Tuning a nanobody against a Roseobacteraceae EAL domain-containing protein

The target was an EAL domain-containing protein from Roseobacteraceae, possibly just one domain of it: MEGYELLHENSYDYCLCNTLRVEVSQAEEALGAILYAISRNPSGFKVVVEPNIYLAKISERPQEGLPLFRIFFRLHEEKKRVDLLYVDHG

The starting nanobody, numbered sequentially along its chain, was: EVQLVESGGGLVQTGGSLRLSCTASGSISNFLIIGWYRQVPGTQYELVAGIFIDDSTTYEDSVKGRFTISRDNAKNTLYLQMNSLKPEDTGMYYCAGKLITSGEASWGQGTQVTVSS

The predicted pose of the binder on its target:
Amino acid sequence: MEGYELLHENSYDYCLCNTLRVEVSQAEEALGAILYAISRNPSGFKVVVEPNIYLAKISERPQEGLPLFRIFFRLHEEKKRVDLLYVDHG
Amino acid sequence: EVQLVESGGGLVQTGGSLRLSCTASGSISNFLIIGWYRQVPGTQYELVAGIFIDDSTTYEDSVKGRFTISRDNAKNTLYLQMNSLKPEDTGMYYCAGKLITSGEASWGQGTQVTVSS
């Protein structure tokens, strides 16, 4: 089964400022896991703007030092591609 | 391209209230996130409050319970109700958002909020 290619939009730099506020190694592992899940089954996430804008959220886990993650993405089903629009961690 | 214009800043005493407005030249529903950022001189910009395209909100911890962000899509206007203001809330407040179509950020010119002791 082929996965989806993940691409970052040009404005992704805004999200870098938010990313620097988190413990890098644990945040990167959690982010990697959700990005992998998006690449495998993006249409399994919640549609927030019809027809193709989705939201993936990972609940906060304070005991493990992991913040809430919120990822908005656009799905291009015909191209097997996902455009990552915004990522946030709190 | 969408232009954002802020208003409602000013000088207020500690404990007072202000309501900031931000009017967009286009549809305010075209933003993935739109919100208010502030800069205290000598510091980085920080997100004070934001509304995402799915109507969920986020607030900086220091303003939770005191500030309320809202929007009126019919008027293309974003609001920030600021209550129980403190001197540390002093700063330049910017309306800014990320357009879902282009991914480009739009920023207003800023409005000054000054909270006196």
């Amino acid at each position: 089964m082929e996965g989806y290619e993940l691409l970052h939009e040009n404005s992704y730099d805004y999200c870098l400022c938010n990313t620097l506020r988190v413990e890098v190694s644990q945040a990167e592992e959690a982010l990697g896991a959700i990005l992998y899940a998006i690449s495998r089954n993006p249409s399994g996430f919640k549609v927030v703007v019809e027809p193709n804008i989705y939201l993936a959220k990972i609940s906060e886990r304070p005991q493990e030092g992991l913040p809430l993650f919120r990822i908005f993405f656009r799905l291009h089903e015909e191209k097997k591609r996902v455009d990552l629009l915004y990522v946030d961690h709190g | 391209e969408v232009q954002l214009v802020e208003s409602g800043g000013g000088l207020v005493q500690t404990g007072g209230s202000l309501r900031l407005s931000c009017t967009a030249s286009g549809s305010i529903s075209n933003f993935l996130i739109i919100g208010w950022y502030r800069q205290v001189p000598g510091t980085q910009y920080e997100l004070v409050a934001g509304i995402f395209i799915d109507d969920s909100t986020t607030y900086e911890d220091s303003v939770k319970g005191r500030f309320t962000i809202s929007r009126d899509n019919a008027k293309n206007t974003l609001y920030l109700q600021m209550n129980s203001l403190k001197p540390e809330d002093t700063g330049m407040y910017y309306c800014a958002g990320k357009l879902i179509t282009s991914g480009e950020a739009s920023w207003g010119q800023g409005t000054q909020v000054t909270v006196s002791s």

All structures and binding effects described here came from computational predictions, not measurements.

The first variant combined F52→I in the binder's CDR2 with G103→Y in CDR3, and the predicted outcome was a loss of affinity. F52 had rested against target R70, F72 and Y86, while G103 only grazed target E9 and S11. The variant could not be placed reliably, so neither mutation could be singled out. The starting design remained the parent sequence, meaning the best so far and the basis for the next variant.

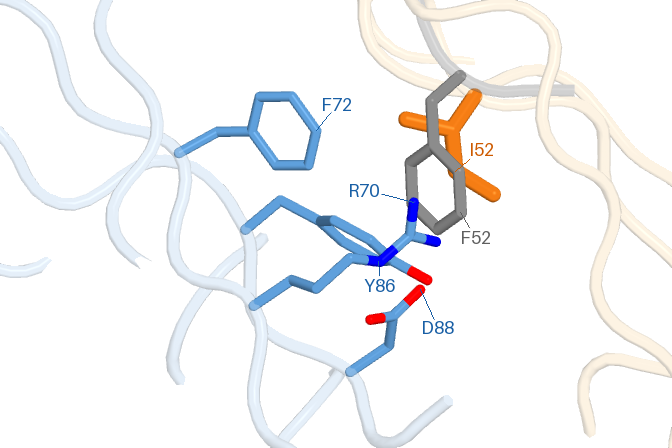
F52→I near target R70, F72, Y86 and D88, with the old side chain gray, the new one orange and target residues blue. Here and below, any dashes link polar atoms that lie close in one sampled model; the text counts only contacts that most of the models share.

Next consider F52→I with T58→D, both in CDR2. Relative to the parent sequence, predicted affinity was lowered. T58 had made no lasting contact, and without a dependable pose there was no telling what aspartate did there. Losing the ring at 52 was a possible cause, though unproven. Neither mutation was kept.

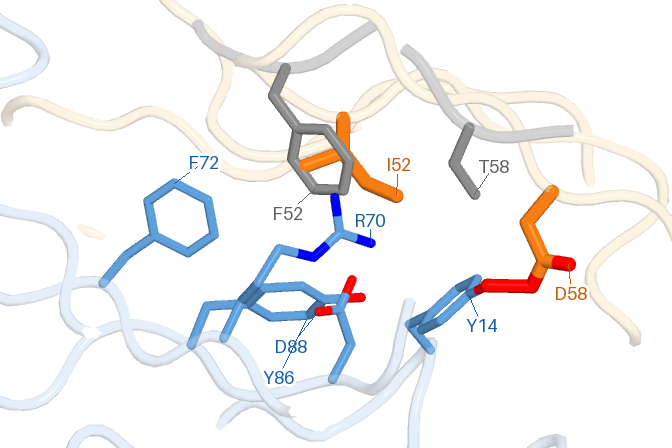
F52→I and T58→D with target Y14, R70, F72, Y86 and D88.

With I100→L and E104→I in CDR3, modelled engagement of the target persisted essentially unchanged. Leucine preserved the packing on target I53 and the backbone hydrogen bond to target R74, and also reached target V49. Position 104 had no consistent partner before or after. The exchange of similar hydrophobic side chains at 100 seemed tolerated, but the parent sequence stayed.

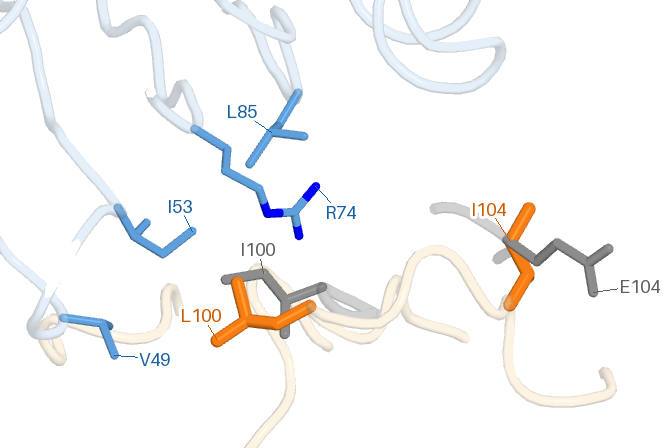
I100→L and E104→I with target V49, I53, R74 and L85.

The variant carrying T58→D and G103→P was predicted to bind better. D58 formed a salt bridge with target R70, where threonine had offered nothing steady. P103 packed on target E9, and its backbone hydrogen-bonded to that of target N10 and S11. The pose shifted, bringing binder Y37 onto target L16 and C17, while binder K98 lost its hydrogen bond to S11. Proline may have stiffened the loop in a useful shape, but the credit could not be divided. Both mutations entered the parent sequence.

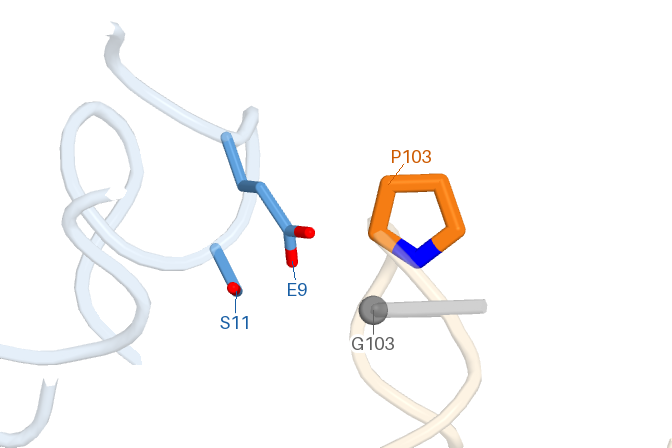
G103→P beside target E9 and S11.

F52→G, on its own, seemed to hurt binding in the prediction. The phenylalanine had covered target R70, F72 and Y86, and the glycine variant had no convincing placement. Removing the entire side chain probably left that patch uncovered and loosened CDR2. The mutation was dropped.

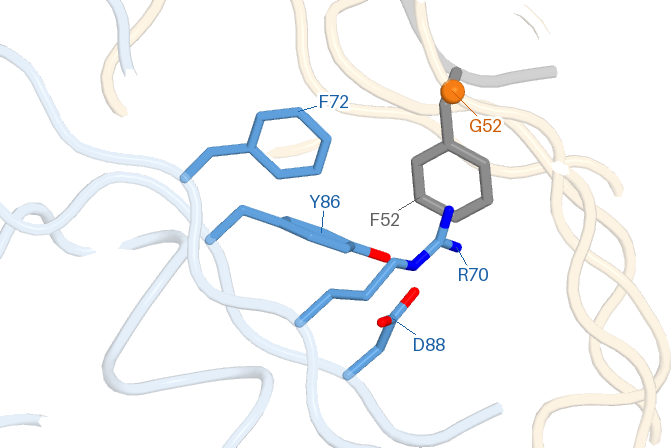
F52→G with target R70, F72, Y86 and D88.

I53→T together with K98→S was predicted to be strongly detrimental. In the parent sequence, binder I53 in CDR2 lay on target V49 and F72, while K98 in CDR3 made a salt bridge with target E9 and leaned on S11 and L85. No reliable pose emerged. The shorter, polar replacements gave up hydrophobic surface and a positive charge, either of which could have mattered, and both were discarded.

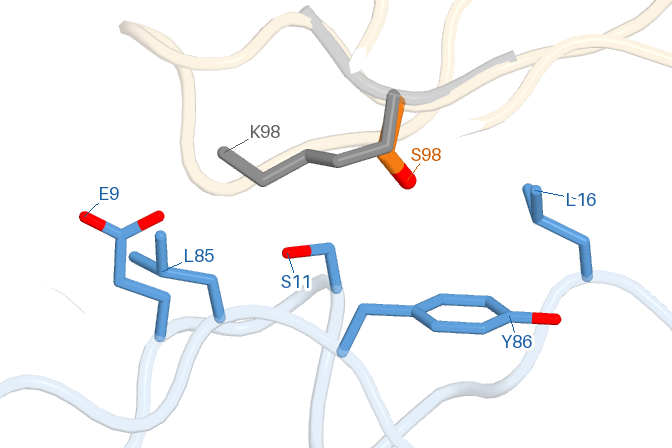
K98→S, laid onto the earlier design's pose, with target E9, S11, L16, L85 and Y86.

For L32→D with D58→E, the predicted outcome was a large loss of affinity. L32 in CDR1 had packed against target F72 and L85, a nonpolar setting where a carboxylate would be costly to bury. Glutamate at 58 kept the charge that had paired with target R70 but lengthened the reach. The variant's position was too uncertain to check either effect, and the parent sequence was retained.

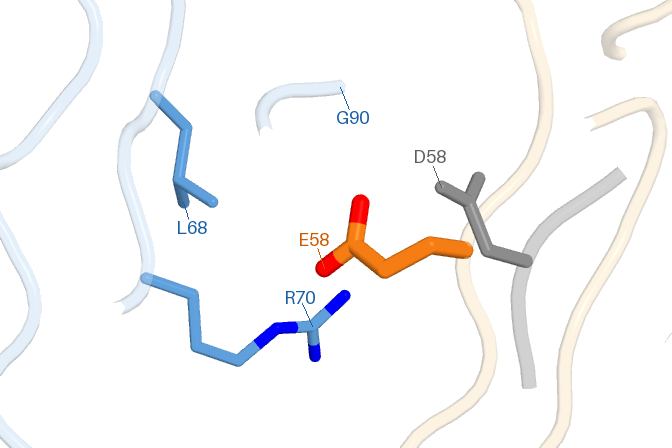
D58→E near target L68, R70 and G90.

Take L32→Y with I33→R, both in CDR1. Predicted affinity was sharply lowered, and again the complex could not be modelled with confidence. The original residues had sat on target F72 and L85, and on target Y86, respectively. Tyrosine may have been too bulky, or arginine too polar, for this hydrophobic stretch. Neither was adopted.

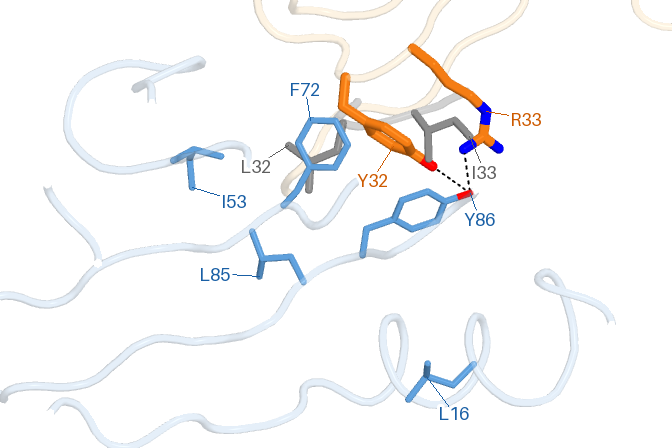
L32→Y and I33→R with target L16, I53, F72, L85 and Y86.

With K98→M alone, modelled engagement waned drastically and no trustworthy pose remained. Methionine resembles the greasy stem of lysine and might have packed on target S11 and L85, but it cannot form the salt bridge to target E9. This pointed to the charged tip as the important part, consistent with the earlier serine variant. Lysine stayed.

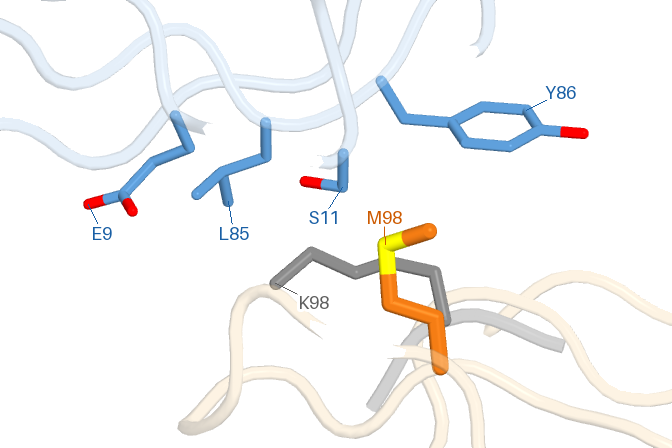
K98→M with target E9, S11, L85 and Y86.

The A105→L variant, altered in CDR3, was expected to bind far better. Alanine had touched target L16, whereas leucine settled against S11, Y14 and C15 on the target's helix. The pose moved as well. Binder Y37 traded target L16 and C17 for T19, binder L32 gained target I53, and binder K98 gained target Y86. The larger hydrophobic side chain probably filled space along the helix and seated the whole binder more snugly. This became the parent sequence.

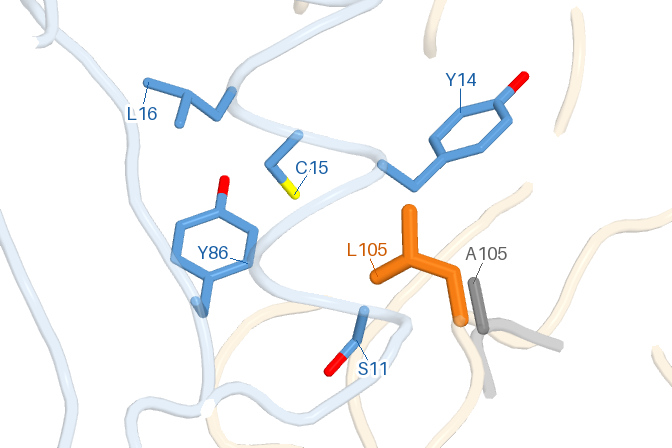
A105→L with target S11, Y14, C15, L16 and Y86.

F52→G paired with L105→V seemed to hurt predicted binding badly. Glycine gave up the packing on target R70 and F72, and the shorter valine held on to target S11 but not Y14 or C15. Binder D54 and S56 picked up R70, while binder D58 lost it and ended up near the like-charged target D88. Those new polar contacts apparently did not make up for what was lost, and the pair was set aside.

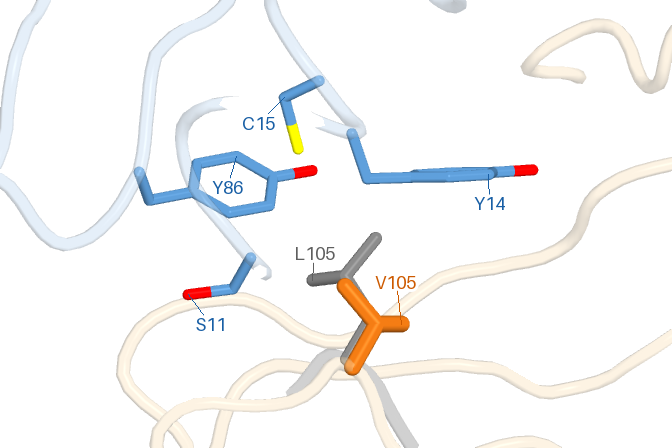
L105→V with target S11, Y14, C15 and Y86.

I100→E with L105→K was likely, by the prediction, to be highly detrimental. E100 kept its contact with target I53 and its backbone hydrogen bond to target R74, and added a salt bridge to that arginine, but it lost target V49. K105 left the helix and packed on target Y86. Binder Y45 also lost its backbone hydrogen bond with target N18. Charge probably suited one or both of these hydrophobic positions poorly, despite the new ion pair. The parent sequence was unchanged.

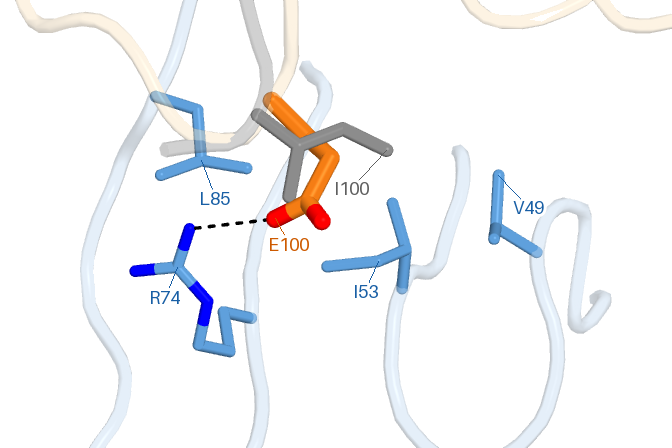
I100→E with target V49, I53, R74 and L85.

For F52→I with E104→Y, the predicted outcome was a gain of affinity. Isoleucine packed on target R70 and F72 as phenylalanine had. Tyrosine packed on and hydrogen-bonded to target N10, as glutamate had been doing in the parent sequence. Elsewhere, binder L47 reached target D88 and binder D58 reached target G90, although binder K98 drew near the like-charged target R74. These contacts did not clearly explain the gain. Since F52→I had appeared in two weaker variants, its effect may have depended on the surrounding sequence, or tyrosine may have supplied the benefit. Both mutations were carried forward.

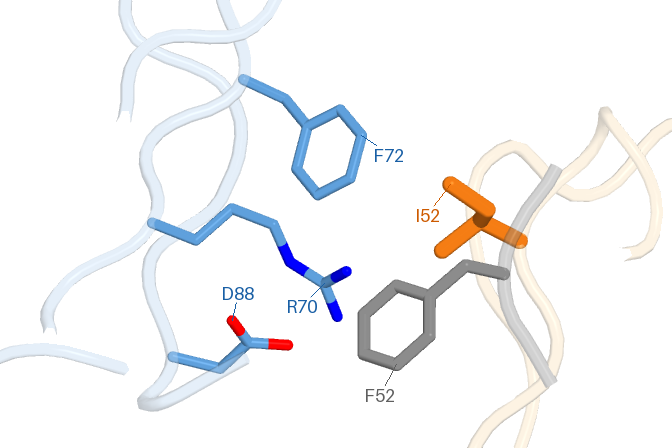
F52→I with target R70, F72 and D88.

Now consider I52→Q. Predicted affinity was neither appreciably raised nor lowered. Glutamine still lay against target F72 and replaced the packing on target R70 with a hydrogen bond. In this background, the position apparently accepted a polar side chain that still reached both neighbors, which glycine could not do. Isoleucine was retained.

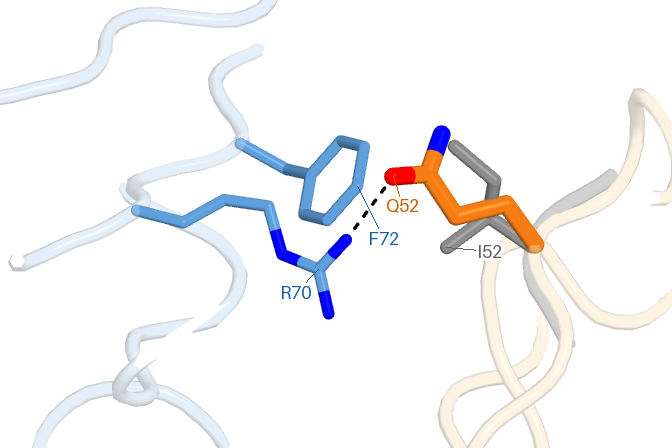
I52→Q beside target R70 and F72.

With D58→H and K98→N, modelled engagement fell off steeply. These mutations removed the charges behind the salt bridges from binder 58 to target R70 and from binder 98 to target E9, and no credible pose was found. Any relief of repulsion between K98 and target R74 was evidently insufficient. The result matched the other replacements of K98, so it said little about histidine itself. Neither mutation was kept.

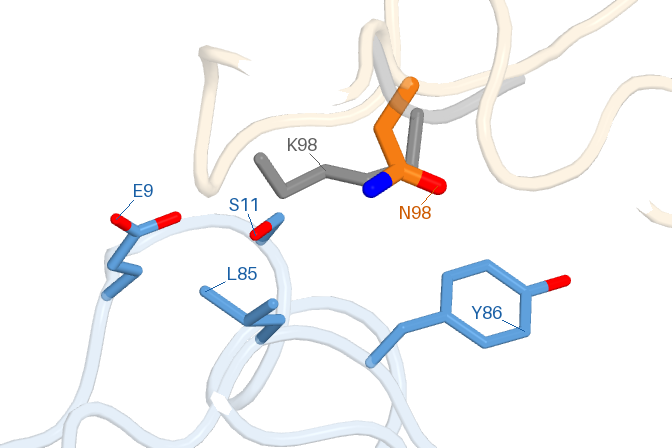
K98→N, laid onto the earlier design's pose, with target E9, S11, L85 and Y86.

The variant with I52→F and L105→K was expected to bind much worse. The restored phenylalanine kept target R70 and F72 and added Y86. Leucine 105 had been nestled among target S11, Y14, C15 and Y86, but lysine held only Y14, and binder Y37 lost both target T19 and its hydrogen bond to Y86. Lysine was the likelier culprit, given its part in an earlier large drop, though it was never tested alone. The parent sequence stood.

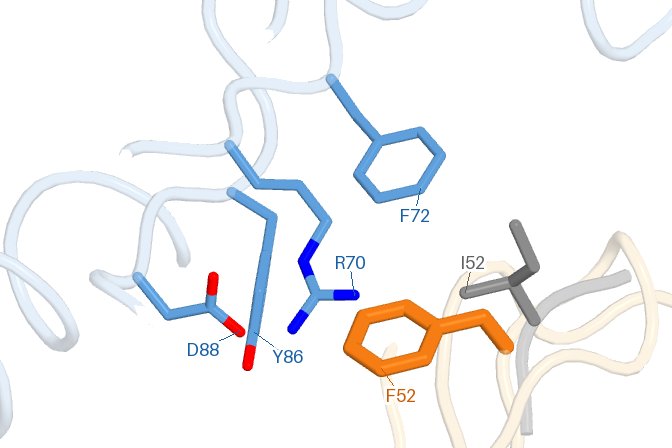
I52→F with target R70, F72, Y86 and D88.

I33→K seemed to hurt binding severely in the prediction. Lysine still packed on target Y86, as isoleucine had, and gained a salt bridge with target D88, but it also sat close to the positive target R70. Binder D58 came near D88, and binder L32 and L47 lost their packing on target I53 and D88, respectively. Repulsion and disturbed packing probably outweighed the added ion pair, so the mutation was left out.

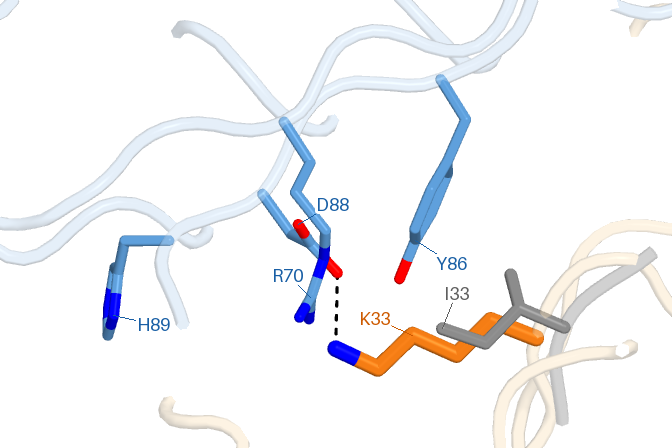
I33→K with target R70, Y86, D88 and H89.

The best design overall carried F52→I, T58→D, G103→P, E104→Y and A105→L. It had a confidently modelled interface and was predicted to bind far better than the start. Its sequence was: EVQLVESGGGLVQTGGSLRLSCTASGSISNFLIIGWYRQVPGTQYELVAGIIIDDSTDYEDSVKGRFTISRDNAKNTLYLQMNSLKPEDTGMYYCAGKLITSPYLSWGQGTQVTVSS

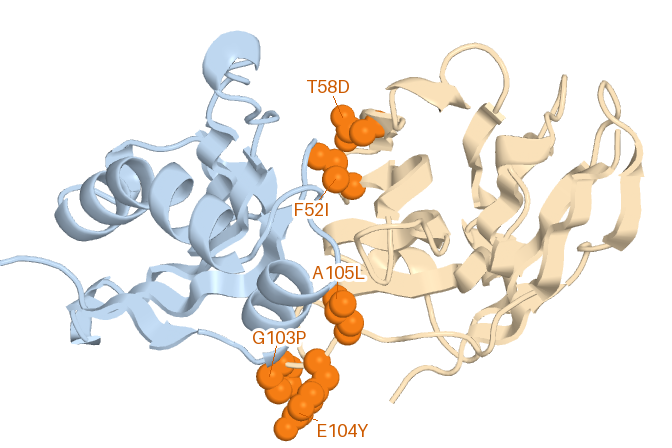
The whole final complex, with the target pale blue, the binder pale orange and side chains that differ from the start as orange spheres.

Taken together, the predictions favored a binder that covered both the target's helix and its strands. The clearest preferences were leucine at binder 105, against target S11, Y14, C15 and Y86, and lysine at binder 98, paired with target E9. Hydrophobic residues at binder 32, 33, 53 and 100 covered target V49, I53, F72 and Y86, while binder 52 seemed to need a side chain that reached R70 and F72, not necessarily an aromatic one. Aspartate at 58 facing target R70, proline at 103 along target E9 to S11, and tyrosine at 104 on target N10 belonged to the favored set, though none was tested alone. Binder framework residues Y37, Y45, L47 and W107 completed the interface.

The predictions argued against glycine at 52, replacing K98, shrinking L105, and putting charges at the hydrophobic positions 32, 33, 100 and 105, with the evidence for 32, 100 and 105 coming from paired mutations. A new salt bridge did not appear to pay when it came at the expense of existing packing.